Mutating a minibinder against a DUF3060 domain

A tyrosine on a strand of the target, a DUF3060 domain-containing protein from Mycobacterium sp., offered both a ring to pack against and a hydroxyl for hydrogen bonding. An 84-residue minibinder was modelled over it and mutated step by step. Every structure and every effect on binding described here was computed, not measured.

Target sequence: MKRTLPYRALAACAIAIPFTVAAGAPTGQAKNGDTHITGEGVEQTIDCNGATLLVDGTRTTVNALGTCWAVTVMGSGHTVVADNVVHDITVYGSNESVFYKGGQPIVWDRGRELGMTNRISQVAG

Starting binder: QNMSFYRGSFPLGDYEINIVFIIKPDGKPKILDVLIYDKNGNYIGMFPIEKEEDIEKLSPEQKKIYKEALKYIKEHPEDFEVIR

This is the structural model for those sequences.
């Protein structure tokens, strides 16, 4: 109960907080089609449908089908495999792996700026 | 490595502003990205900040949001989460 109260914004897992839009329910899409994944150890397949994939939590595995406008990865230990990414891949964390089969996104490894290790690379489809 | 990414959120008018930042060794915050959502949780847009001079290139509205973000970091340190 207390962990869902928004008065401290610590209810980051609460549905009302933007980064946790998907935290209280199954992975879902916001009104603009974005997909927000959070949790621990979750393995999911989703269709980006031209929108942004936001991955949070710890050690998730995400197979992102179709075309993502962008992929943003927070937390640690995530693996994302995306069919196609148009604009950018941005990583805030460590031990993240993001593999994309198509597109020419801008790659922003913000973790590397702080000495963290991430792997972001294009792979064969 | 002792530095971590932090995230936080605060309301501004009809928007929910999300920020990603670090605390530099001198104790001062460095905002890396500002993400803007509407009241329904829809992503509206973002502006990244790679360099200090990028701040001067922000629109007047974006500069206002940036200044509010710095103020929120200063006033509400208990509300921020470490991105792990």
């Amino acid at each position: 109960m207390k962990r869902t109260l928004p008065y401290r914004a610590l209810a980051a897992c609460a549905i009302a907080i933007p980064f946790t839009v998907a935290a209280g329910a199954p992975t879902g899409q916001a009104k603009n089609g974005d997909t927000h994944i959070t949790g621990e150890g979750v393995e999911q397949t989703i269709d980006c449908n031209g929108a942004t994939l936001l991955v949070d939590g710890t050690r998730t595995t995400v197979n992102a089908l179709g075309t993502c406008w962008a992929v943003t990865v927070m937390g640690s230990g995530h693996t994302v495999v995306a069919d196609n990414v148009v604009h950018d891949i941005t990583v805030y964390g460590s031990n993240e792996s993001v593999f994309y089969k198509g597109g020419q996104p801008i790659v922003w490894d913000r973790g590397r700026e702080l000495g963290m290790t991430n792997r972001i690379s294009q792979v064969a489809g | 490595q002792n530095m971590s990414f932090y995230r936080g959120s605060f309301p501004l008018g009809d928007y929910e502003i999300n920020i990603v930042f670090i605390i530099k060794p001198d104790g001062k915050p460095k905002i890396l990205d500002v993400l803007i959502y509407d009241k329904n949780g829809n992503y509206i847009g973002m502006f990244p900040i790679e360099k200090e001079e990028d701040i001067e290139k922000l629109s007047p509205e974006q500069k206002k949001i940036y200044k509010e973000a710095l103020k929120y970091i200063k006033e509400h340190p208990e509300d921020f989460e470490v991105i792990r």

That tyrosine, target Y92, was contacted by binder F5, V20, D33 and I83. Binder D33 also formed a salt bridge with target R110, and binder R7 another with target D56. Each mutation was made in the running best and compared with it.

The first step, Y37W, ranked lower. Binder Y37, on the third strand, had only grazed target L54, and with tryptophan there the binder could not be placed reliably. The larger ring may have been hard to accommodate, but so faint a contact explained little.

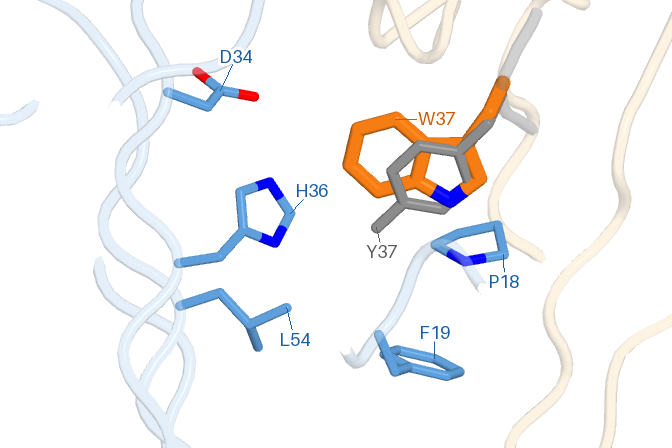
Y37W near target F19, H36 and L54, with the old side chain gray, the new one orange and target residues blue. The close-ups each come from a single predicted structure, whose polar contacts are dashed; the description keeps to bonds found in a majority of the models.

With E50F, the modelled interaction got stronger. The glutamate, in a binder loop, had hydrogen-bonded to target W108, whereas phenylalanine packed against both W108 and R110 in a different pose. An aromatic ring can lie against an indole or an arginine's flat, charged end, which plausibly outweighed the lost bond. F50 was carried forward.

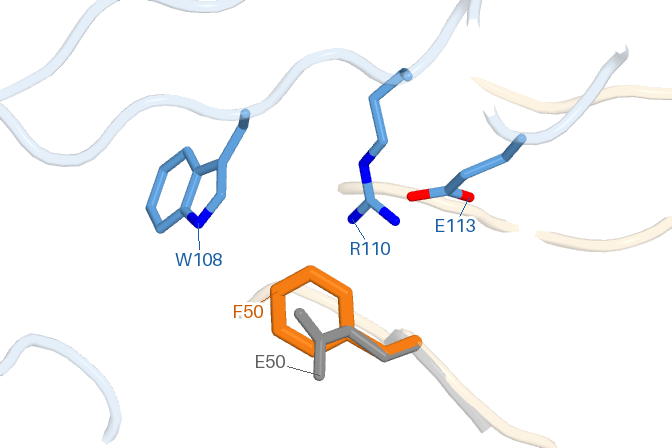
E50F with target W108, R110 and E113.

V20M gave a much poorer predicted binder. Valine on the binder's second strand had rested against target Y92, and methionine left no dependable pose. A short, branched side chain favors a strand and probably fitted this space better than a long, flexible one.

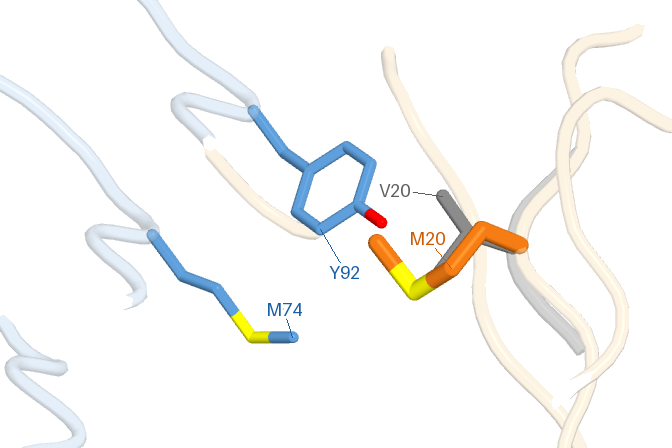
V20M beside target M74 and Y92.

F50Q ranked below the running best. The pose changed, and glutamine only brushed target W108 and R110, where the ring had packed. Glutamate and glutamine had now both trailed phenylalanine, suggesting that this patch preferred a broad nonpolar face to a polar tip.

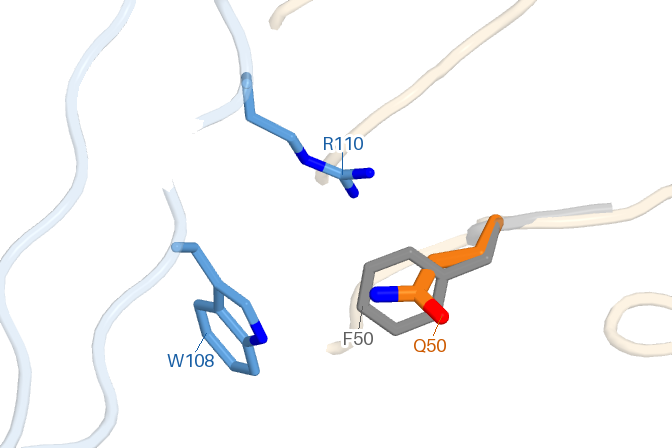
F50Q next to target W108 and R110.

L35Y made the modelled interaction much stronger. Leucine on the binder's third strand had made no lasting contact, but tyrosine hydrogen-bonded to target Y92 as the binder took a different pose. Its longer reach and polar tip apparently put an idle position to use. The running best became E50F/L35Y.

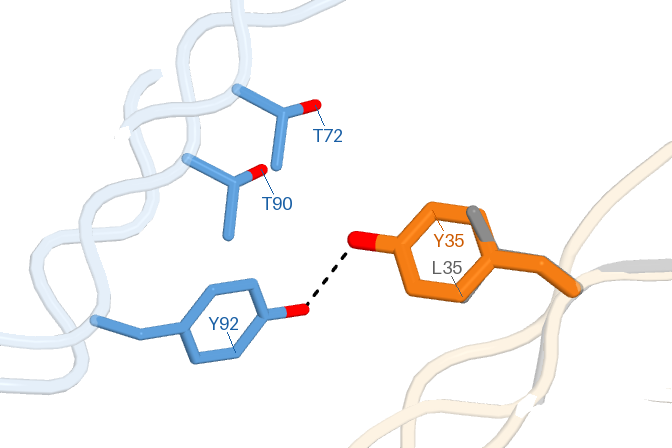
L35Y with target T72, T90 and Y92.

Y35F ranked far lower. Without the hydroxyl, the hydrogen bond to target Y92 vanished, the pose shifted and the ring made only glancing contact. Since neither leucine nor phenylalanine approached tyrosine here, the hydroxyl seemed to matter more than hydrophobic bulk.

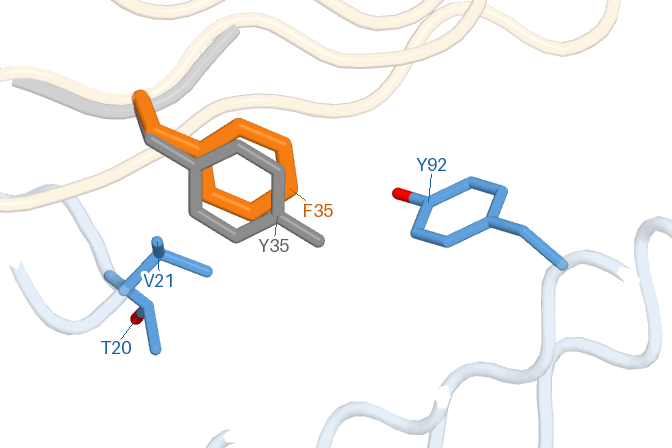
Y35F near target T20, V21 and Y92.

I83F left the ranking about level. Isoleucine, in the binder's C-terminal loop, had packed against target M74. Phenylalanine reached Y92 as well, and in the shifted pose binder M46 met target H87. The added contacts brought no clear predicted gain, so I83 stayed.

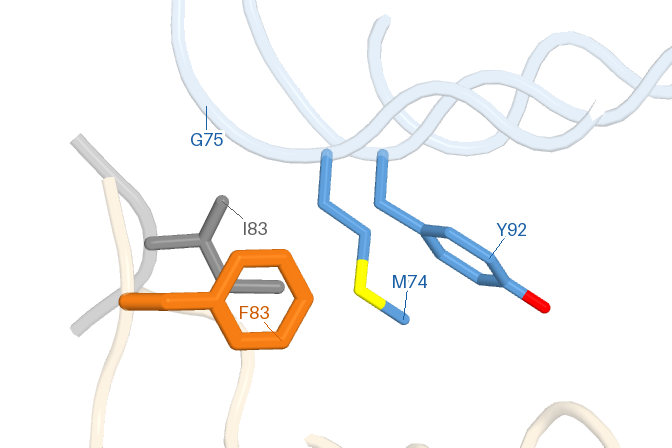
I83F beside target M74, G75 and Y92.

After L32D, the design was a far poorer predicted binder. Leucine on the binder's third strand had packed against target R110 and made a backbone hydrogen bond to it, while the variant had no reliable pose. An acid near arginine might look attractive, but aspartate offers little packing surface, suits strands poorly and here sat beside another acid, binder D33. Any of these could have contributed.

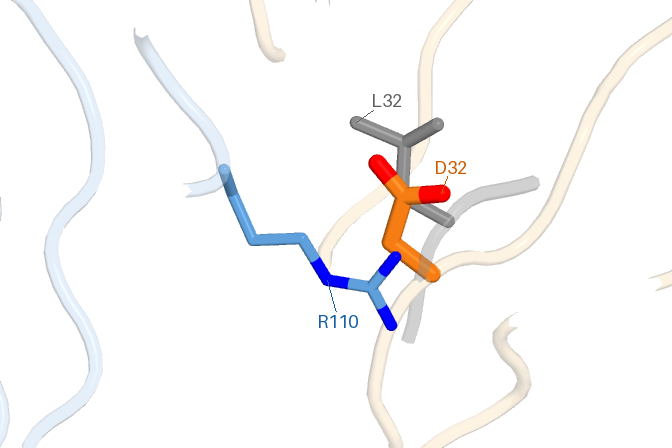
L32D with target R110.

I49T ranked higher. The isoleucine, in a binder loop, had made a backbone hydrogen bond to target R110, yet threonine had no persistent contact in the different pose that followed. The contacts did not explain the gain, although a smaller, more polar residue may have let the loop settle differently. The running best became E50F/L35Y/I49T.

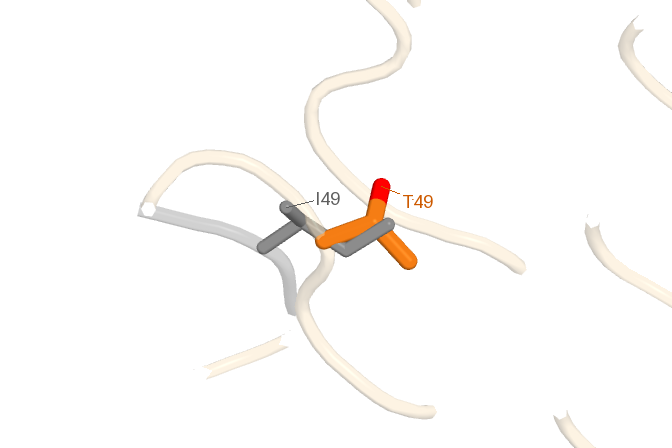
I49T, with no target residue close enough to be drawn.

The modelled interaction got much weaker with R7E. Arginine on the binder's first strand had formed a salt bridge with target D56 and packed against target Y7 and M74. Glutamate touched target P6 and Y7 but brought negative charge close to D56, probably turning attraction into repulsion. As the pose shifted, binder L32 gained packing on target R110, and binder Y43 lost its backbone hydrogen bond to target D34.

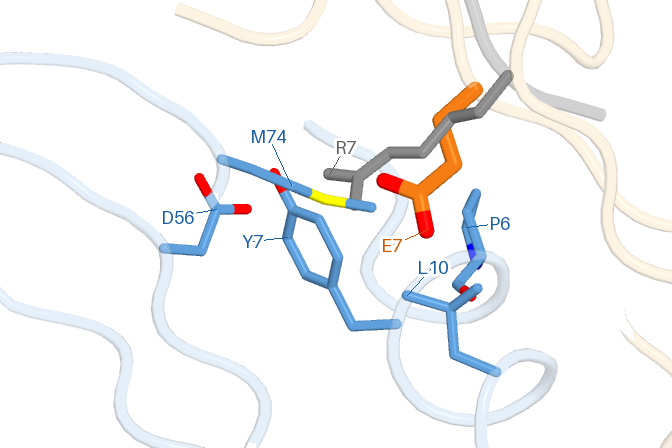
R7E among target P6, Y7, D56 and M74.

Y43W was a poorer predicted binder. The tyrosine, in a binder loop, had combined its backbone bond to target D34 with packing on T52 and W69. Tryptophan kept the packing but not the bond, and binder N42 lost touch with target N32. The bulkier ring may have nudged the loop out of place.

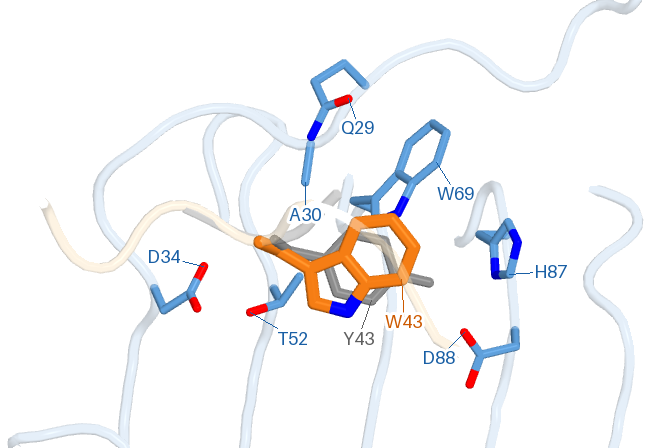
Y43W near target D34, T52 and W69.

K39H made no real difference to the ranking. Neither lysine nor histidine at this binder loop position held a contact with the target, which fitted the neutral result despite a shift in pose. K39 was retained.

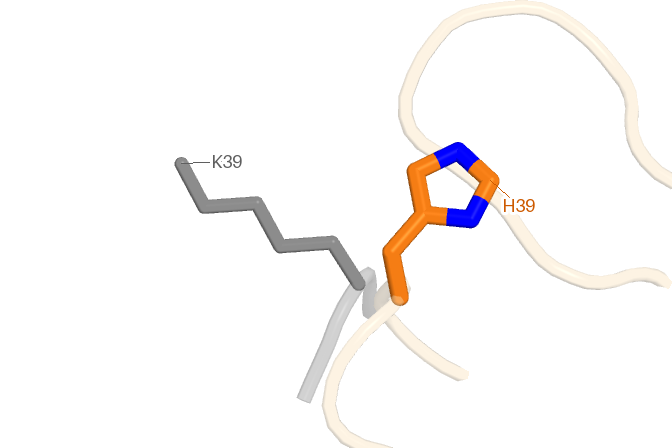
K39H, with no target residue near enough to be shown.

F5M ranked far lower. The phenylalanine, in a binder loop, had nestled among target Y92, G93, R110, G111, L114 and M116. Methionine still met the larger side chains but lost both glycines. A flat, rigid ring can lie close to the backbone that glycines expose, and the flexible chain likely filled this hollow less well. New contacts from binder I83 to target Y92 and binder R84 to target M116 did not compensate.

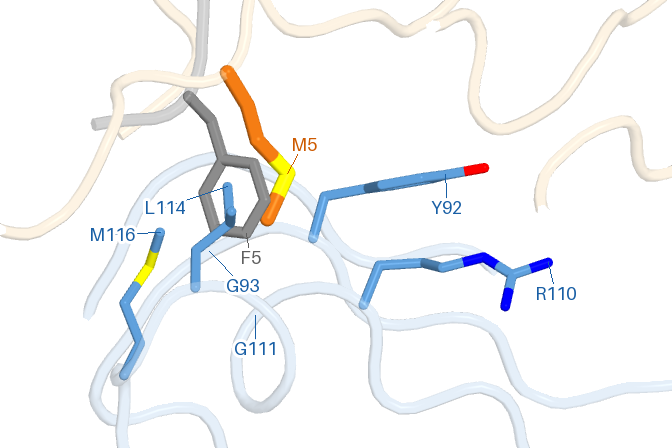
F5M among target Y92, G93, R110, G111, L114 and M116.

With N40D, the modelled interaction stayed about the same. Asparagine in this binder loop had barely reached target C13, while aspartate formed a salt bridge with target K31 in a shifted pose. Such pairs often gain little when they must compete with water, which may have applied here. The mutation was not kept.

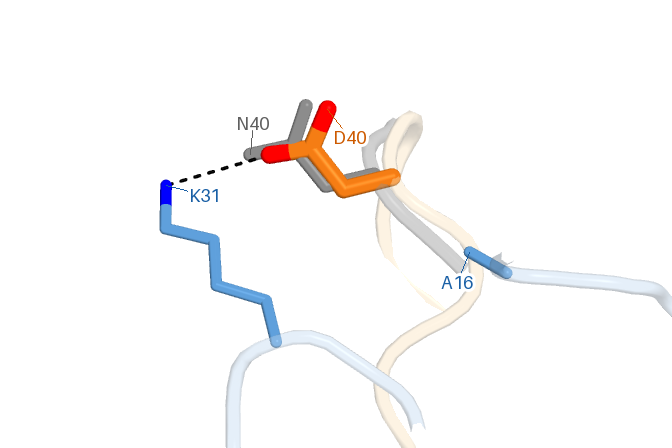
N40D with target A16 and K31.

Y43R ranked alongside the running best. Arginine preserved the backbone bond to target D34 and the packing on T52, and traded contact with W69 for a hydrogen bond to T72. A ring was therefore apparently not essential at this binder position, but with no clear gain Y43 remained.

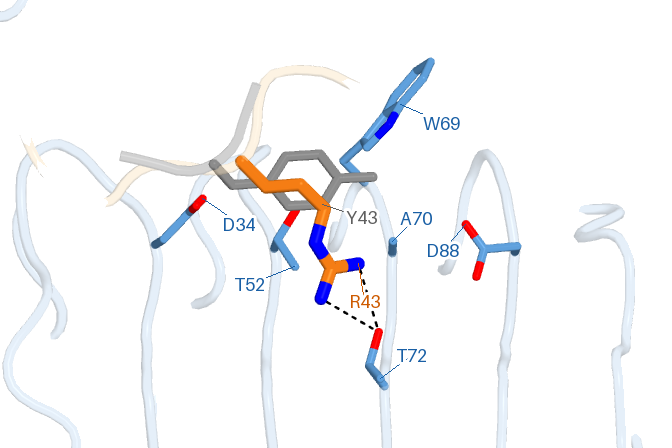
Y43R near target D34, T52, W69 and T72.

Y43F produced a much poorer predicted binder. Phenylalanine lost the backbone bond to target D34 and the packing on T52, and scarcely met W69. The shifted pose brought binder R7 against target F19, and binder S9 and E16 against target P18, without making up the loss. Only tyrosine and arginine had kept the D34 bond, so a long side chain with a polar tip may have helped position the loop.

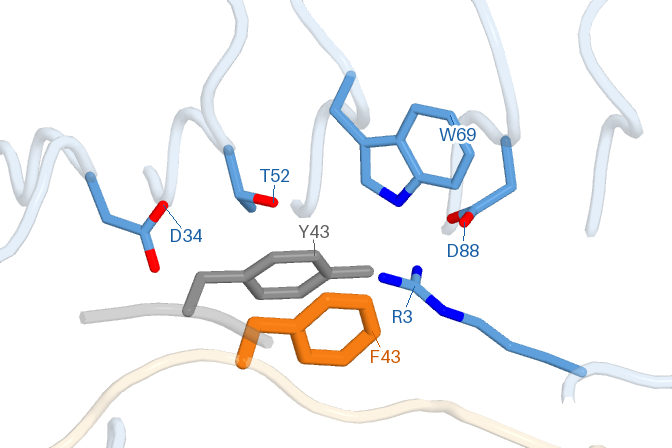
Y43F near target D34, T52 and W69.

The best design overall was E50F/L35Y/I49T, which ranked far above the start and had a confidently predicted interface. In it, binder Y35 both packed against and hydrogen-bonded to target Y92, while binder F50 lay against target R110 and E113, leaving W108 to binder M46 and P48.

Final binder: QNMSFYRGSFPLGDYEINIVFIIKPDGKPKILDVYIYDKNGNYIGMFPTFKEEDIEKLSPEQKKIYKEALKYIKEHPEDFEVIR

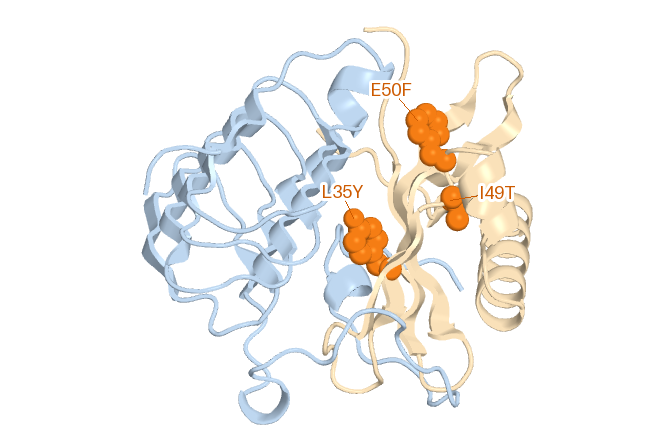
The final complex, with the target pale blue, the binder pale orange and the side chains that differ from the start as orange spheres.

The predictions favored a binder that surrounded target Y92, with an aromatic ring at binder position 5, a compact valine at 20 and a hydrogen-bonding tyrosine at 35. Binder D33 bridged Y92 and R110, though it was never varied. They also favored a positive charge at binder position 7 facing target D56, leucine over aspartate at 32, phenylalanine at 50 near target R110, tyrosine or arginine at 43 by target D34 and T52, and, for unclear reasons, threonine at 49. They disfavored acids at binder positions 7 and 32, methionine at 5 or 20, tryptophan at 37 or 43, and removing the hydroxyl at 35 or 43.